# Nanobody mutations against a Mucilaginibacter N-acetyltransferase

Target N-acetyltransferase: MNPLNPIIVLIKNEERHHAGSFYVEEDGKRVAEMRYLIRDGIMNIYHTEVKPDLGGHKIGFQLVETGVKFARENNLQILPTCSFARSVFDRTPEFADVRVQEEEE

Starting nanobody (both chains numbered sequentially): QVQLVESGGGSVQAGGSLRLSCAASGSGFSSYAFGWFRQAPGKEREGVAALRPSSGRTYYANSVKGRFTVSLDNAKNTVYLQMNSLKPEDTALYYCAANFFLIRLRRLNESVDYWGQGTQVTVSA

Folding the sequences together gives this model.
């Protein structure tokens, strides 16, 4: 049990032809999104954007966390190439099970 | 999609230096792995250096380690290859390459998504 769970927002997923976005809507407008591409079992998270007035680090973390859950469910490994996603993975050892190993040895 | 244009090739005497540039156009520059390949006449194309902008990690083939340095300029979407202490065996057509899903830079030889047209480097004894 994790008593420090972050505030939960509704995150949707739109995926077409191995490309997609996890996103948050407010009044029909996308106010946050995390874009990805999938090929050969690898999910490259290449863009994360959150409107400045939404406390972006909390929502951005929840987007990455949702991507991690999606990757676990679909037997994917994540290559986090956008700077925000990379920083989340760097500081969140709990996500390491789905992070690609970029170094050998 | 990305398009790659190399420049900076030329002729130089052994011991000299050259800097190659690879200008990338299109979206997603920081999310690609970039590499430099070379192909001498009659030989297989080989990867010599690679860089991942998102992590700053680099890779060098043993034949160029210590002499070549790969770098980038994010503002110009450009990757560079600084070649020092050049030898006649470095003579080749040099290509810039990009791969969106490459995990380990040392494996760049196994897959390339986009190639440049190449720039000639000639090193005379």
């Amino acid at each position: 049990m994790n008593p420090l769970n972050p505030i939960i927002v509704l995150i949707k997923n739109e995926e077409r032809h191995h490309a997609g976005s996890f996103y948050v809507e407010e009044d029909g407008k996308r106010v946050a999104e995390m874009r990805y591409l999938i090929r050969d079992g690898i999910m490259n998270i290449y863009h994360t954007e959150v409107k400045p007035d939404l406390g972006g680090h909390k929502i951005g973390f929840q987007l990455v966390e949702t991507g991690v859950k999606f990757a676990r469910e679909n037997n994917l490994q994540i290559l986090p190439t956008c700077s925000f996603a990379r920083s989340v993975f760097d500081r969140t050892p709990e996500f390491a099970d789905v992070r690609v190993q970029e170094e050998e040895e | 999609q990305v398009q790659l244009v190399e420049s900076g090739g030329g002729s130089v005497q052994a011991g000299g230096s050259l800097r190659l540039s690879c200008a990338a156009s299109g979206s997603g520059f920081s999310s690609y792995a970039f590499g430099w390949f070379r192909q001498a006449p009659g030989k297989e194309r080989e990867g010599v250096a690679a860089l991942r902008p998102s992590s700053g990690r680099t890779y060098y083939a043993n034949s160029v380690k210590g002499r070549f340095t790969v770098s980038l300029d994010n503002a110009k979407n450009t990757v560079y290859l600084q070649m020092n202490s050049l030898k006649p065996e470095d003579t080749a057509l040099y290509y810039c390459a990009a791969n969106f899903f490459l995990i380990r830079l040392r494996r760049l030889n196994e897959s390339v998504d986009y190639w440049g047209q190449g720039t000639q480097v000639t090193v005379s004894a």

All structures and binding effects here were computed, and none was tested experimentally.

## Step 1: R52T, F100A, F101S

Binder Arg52 formed a salt bridge with target Glu102, while Phe100 and Phe101 covered the target's strand surface around Leu37 and Asn44. With these mutations, predicted binding went down. No reliable pose emerged, perhaps because a charge pair and both rings disappeared together.

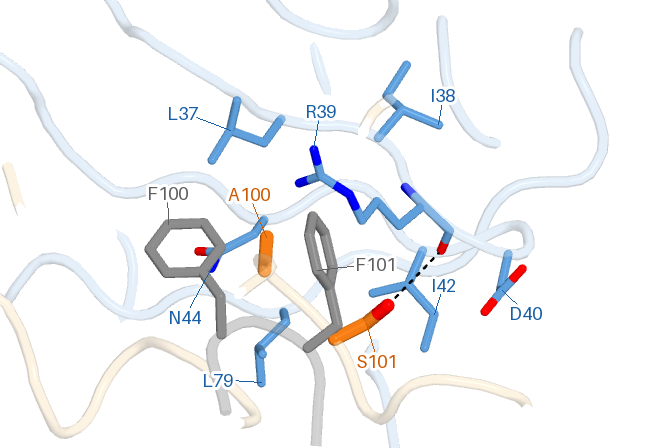
F100A and F101S near target Leu37, Ile42 and Asn44, with old side chains gray, new ones orange and target residues blue. Here and below, any dashes link polar atoms that lie close in one sampled model; the text goes by what most predictions agree on, which may be fewer bonds.

## Step 2: F29Y, S31N

Binder Phe29 had no consistent contact; Ser31 touched target Tyr46 and hydrogen-bonded to Thr81. The pair made the binder more potent in the prediction, and both were kept. Tyr29 still made no consistent contact, but Asn31 added packing on Thr81 and a hydrogen bond to the Tyr46 backbone, suggesting that its longer polar side chain helped.

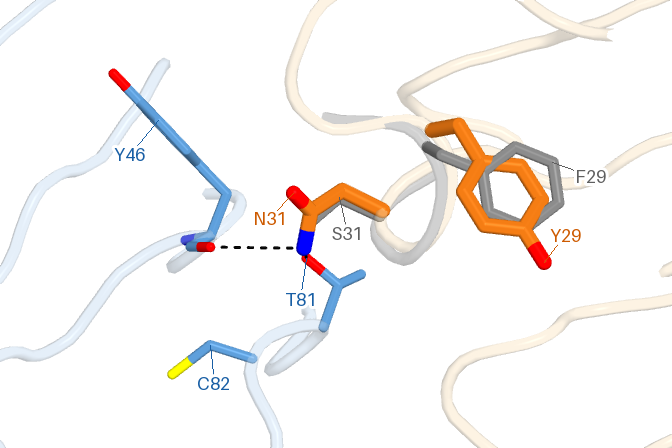
F29Y and S31N with target Tyr46 and Thr81.

## Step 3: N31G, L102I, R106K

Binder Asn31 held target Tyr46 and Thr81, Leu102 grazed Leu79, and Arg106 paired with Glu104. Under these mutations, the modelled interface became weaker. The pose was uncertain; glycine has no side chain to replace Asn31's, but the three effects could not be separated.

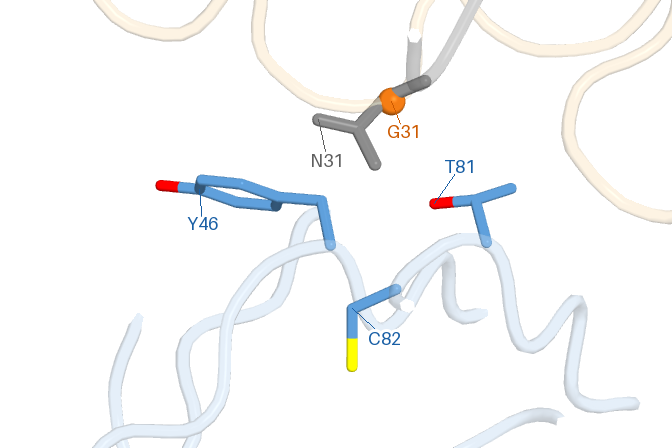
N31G beside target Tyr46 and Thr81.

## Step 4: F100T, F101E

Binder Phe100 lay against target Leu37, Asn44 and Tyr46, and Phe101 against Leu37, Ile38, Arg39, Ile42 and Asn44. This variant was predicted to bind far worse and had no dependable pose. Smaller polar or charged residues probably could not replace aromatic packing on this partly hydrophobic surface.

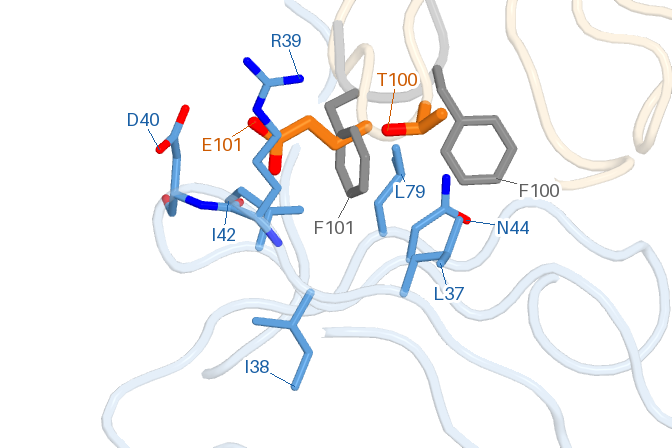
F100T and F101E near target Leu37, Arg39 and Ile42.

## Step 5: R52K, D113W

Binder Arg52 and Asp113 formed salt bridges with target Glu102 and Arg39, respectively. The change badly hurt predicted binding, leaving the pose unresolved. Tryptophan cannot form a salt bridge, and lysine lacks arginine's hydrogen-bonding geometry, so either could have been responsible.

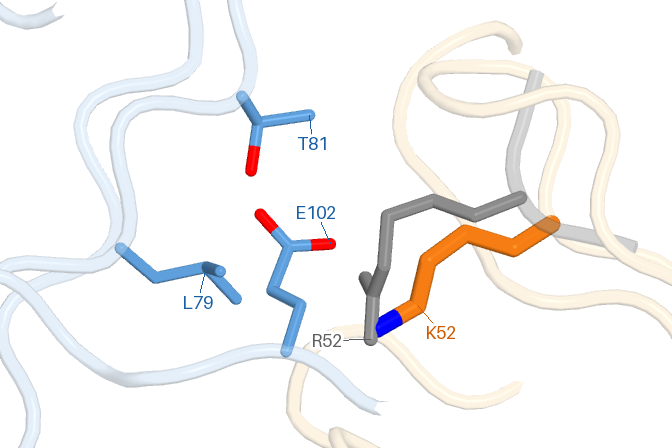
R52K near target Leu79 and Glu102.

## Step 6: R52H, S54G, L102A

Binder Arg52 paired with target Glu102, Ser54 contacted Thr81 and Arg86, and Leu102 brushed Leu79. Computed binding fell sharply. No convincing pose remained to inspect, though histidine, shorter and mostly neutral, was unlikely to preserve the salt bridge.

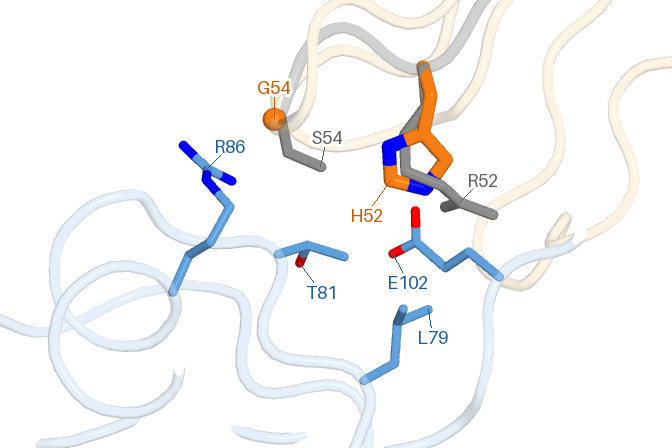
R52H and S54G near target Thr81, Arg86 and Glu102.

## Step 7: N99S, L102I, R106K

Binder Asn99 and Leu102 only skimmed target Arg39 and Leu79, respectively, while Arg106 paired with Glu104. The trio made the binder far more potent in the model, and this became the best design so far.

Ser99 stayed peripheral, but Ile102 packed against target Ile42, Val100 and Glu102, and Lys106 formed a salt bridge with Glu105. Binder Arg52 gained packing on target Leu79 and Glu102, and Tyr59 on Glu102, although Asn31 lost its hydrogen bonds and Tyr46 packing. Isoleucine's branched shape plausibly suited the hydrophobic patch. Since L102I and R106K also appeared in step 3, either N31G hurt there or N99S mattered here, or both.

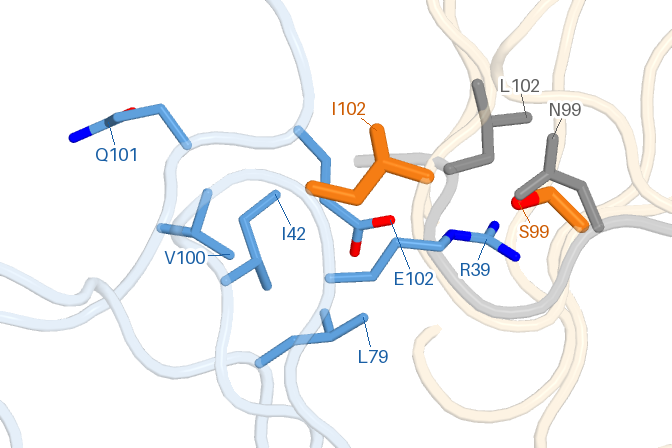
N99S and L102I near target Arg39, Ile42 and Val100.

## Step 8: N31H, Y59K

Binder Asn31 now only grazed target Tyr46 and Thr81, while Tyr59 rested on Glu102 and Glu103. This variant was predicted to bind better, and both mutations were carried forward. His31 restored packing on Tyr46 and Thr81 and the hydrogen bond to the Tyr46 backbone. Lys59 formed a salt bridge with Glu105, complementing the target's acidic tail. Either gain may have outweighed binder Ser111's lost backbone hydrogen bond to target Arg39.

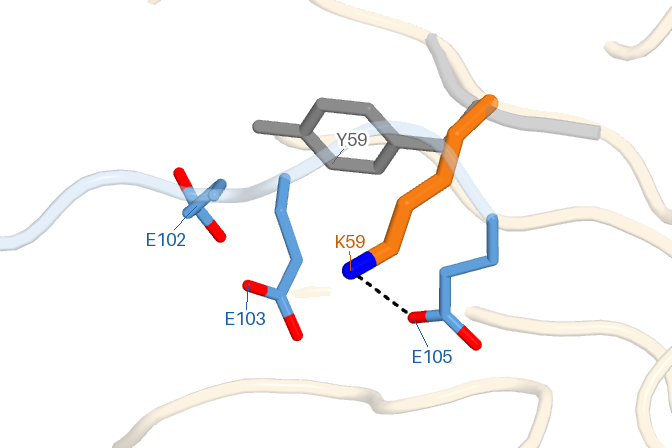
Y59K near target Glu102, Glu103 and Glu105.

## Step 9: S54I, F100I

Binder Ser54 had slight contact with target Arg86, while Phe100 covered Leu37, Asn44 and Tyr46. Under these mutations, the predicted interface became much weaker. Ile54 only brushed Thr81, and Ile100 kept the backbone hydrogen bond to Asn44 but lost the ring's packing. Hydrophobicity alone was apparently insufficient at position 100.

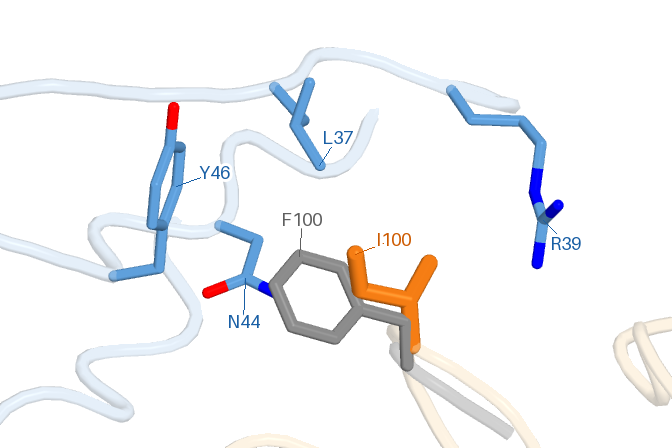
F100I near target Leu37, Asn44 and Tyr46.

## Step 10: R104Y, L105K, K106S

Binder Arg104 made only marginal contacts, but Leu105 and Lys106 both packed against and hydrogen-bonded to target Glu105. The change severely hurt modelled binding. The pose was unreliable, so disruption of the loop's hold on Glu105 was only a possible explanation.

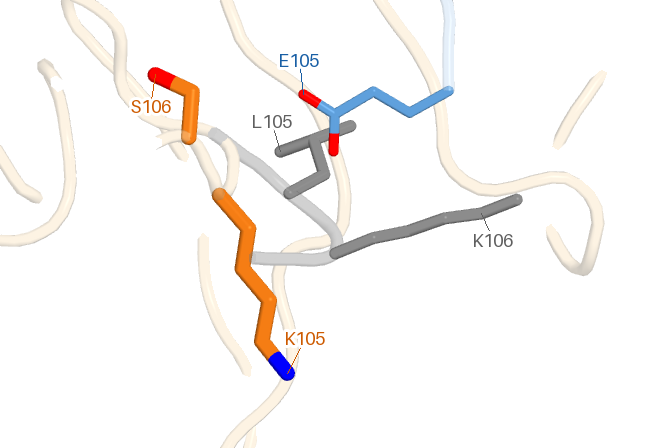
L105K and K106S overlaid on the earlier pose beside target Glu105.

## Step 11: H31Y, S99Y

Binder His31 sat against target Tyr46 and Thr81, and Ser99 lightly touched Arg39. Predicted binding dropped steeply, with no trustworthy pose. Either tyrosine may have been too bulky for its site.

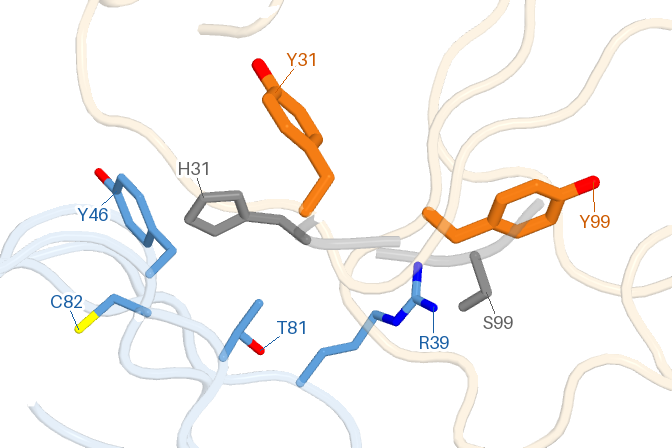
H31Y and S99Y near target Arg39, Tyr46 and Thr81.

## Step 12: H31F, S111Y

Binder His31 hydrogen-bonded to the target's Tyr46 backbone, and Ser111 skimmed Arg39. The pair left the binder far less potent in the prediction. Tyr111 reached target Arg39 and Asp40, but Phe31, whose ring cannot donate that hydrogen bond, only grazed Thr81. The pose shifted, and new contacts from binder Tyr29 apparently did not offset packing lost by Arg52, Phe100 and Ile102.

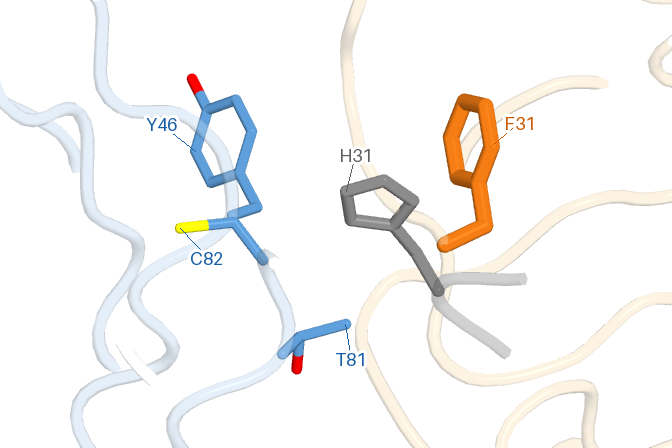
H31F beside target Tyr46 and Thr81.

## Step 13: R57P, I102R, K106S

Binder Arg57 had no stable contact, Ile102 packed on target Ile42, Val100 and Glu102, and Lys106 held Glu105. The computed interface became much weaker. Pro57 touched target Glu102, but Arg102 and Ser106 retained only glancing contacts. A charge probably suited the hydrophobic patch poorly, and serine offered the tail less reach and no charge.

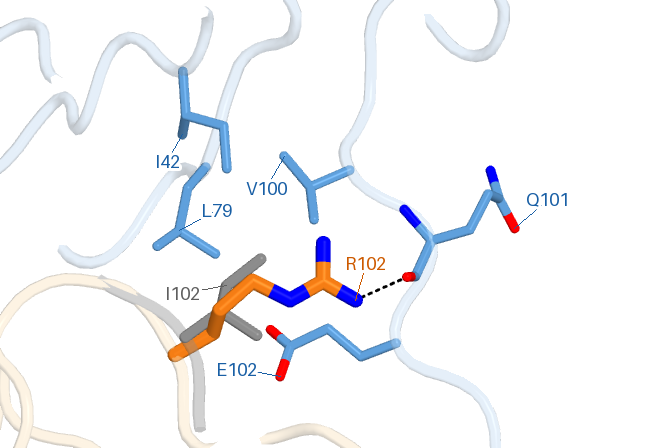
I102R near target Ile42, Val100 and Glu102.

## Step 14: S54F, R57K

Binder Ser54 brushed target Arg86, and Arg57 had no regular partner. This variant was predicted to bind far worse. Phe54 packed on target Thr81 and Arg86, and Lys57 grazed Glu102. Despite other gains at target Glu103, binder His31 lost Tyr46 and Arg52 lost Leu79, suggesting that the new ring displaced more useful contacts.

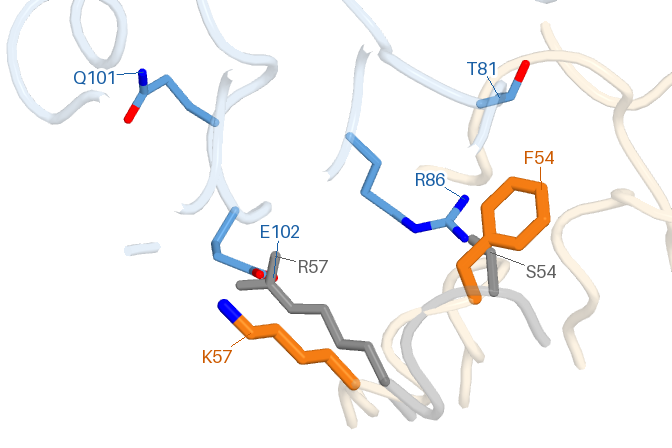
S54F and R57K near target Thr81, Arg86 and Glu102.

## Step 15: H31D, I102G

Binder His31 contacted target Tyr46 and Thr81, while Ile102 covered Ile42 and Val100. The change greatly hurt predicted binding, and no credible pose was found. Aspartate normally cannot donate a side-chain hydrogen bond and glycine offers no side chain to pack, so both sites may have suffered.

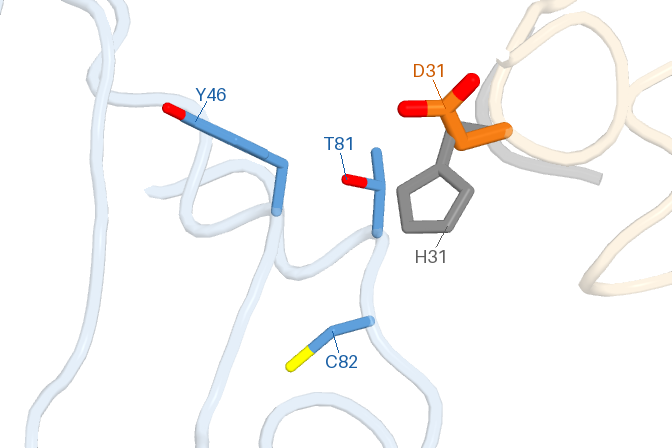
H31D overlaid on the earlier pose beside target Tyr46 and Thr81.

## Step 16: H31I, R57P

Binder His31 engaged target Tyr46 and Thr81, whereas Arg57 lacked a lasting contact. Modelled binding went down sharply. Ile31 merely skimmed Thr81, and Pro57 touched Glu104. The pose moved, bringing binder Tyr32 into contact but costing Arg52, Phe100 and Ile102 some packing. The same losses in step 12 suggested that His31 helped position the binder.

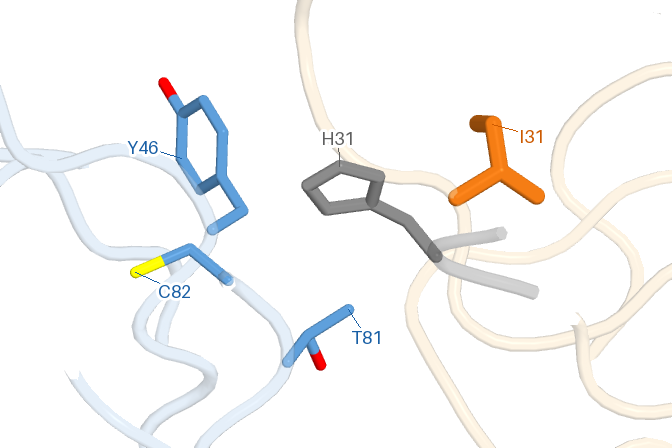
H31I beside target Tyr46 and Thr81.

## What the target wants from a binder

The best design overall came from step 8 and carried F29Y, S31H, Y59K, N99S, L102I and R106K. It had a confidently modelled interface and was predicted to bind far better than the start.

Final sequence: QVQLVESGGGSVQAGGSLRLSCAASGSGYSHYAFGWFRQAPGKEREGVAALRPSSGRTKYANSVKGRFTVSLDNAKNTVYLQMNSLKPEDTALYYCAASFFIIRLKRLNESVDYWGQGTQVTVSA

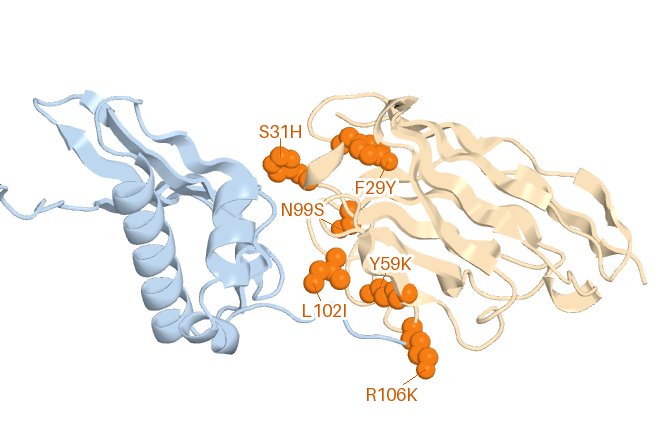
The final complex, with the target pale blue, the binder pale orange and mutated side chains as orange spheres.

Every step combined mutations, so individual preferences are inferences. The predictions favor aromatic rings at binder positions 100 and 101 over the target's Leu37–Tyr46 surface, isoleucine at 102 against target Ile42 and Val100, and a compact hydrogen-bond donor such as histidine at 31 facing target Tyr46 and Thr81. They also favor complementary charges: binder Arg52 with target Glu102, Lys59 and Lys106 (alongside Leu105) at target Glu105, and Asp113 with target Arg39.

They argue against shrinking the two phenylalanines, putting arginine or glycine at 102, placing glycine, acidic or bulky hydrophobic residues at 31, enlarging Ser54, or giving up the charge pairs.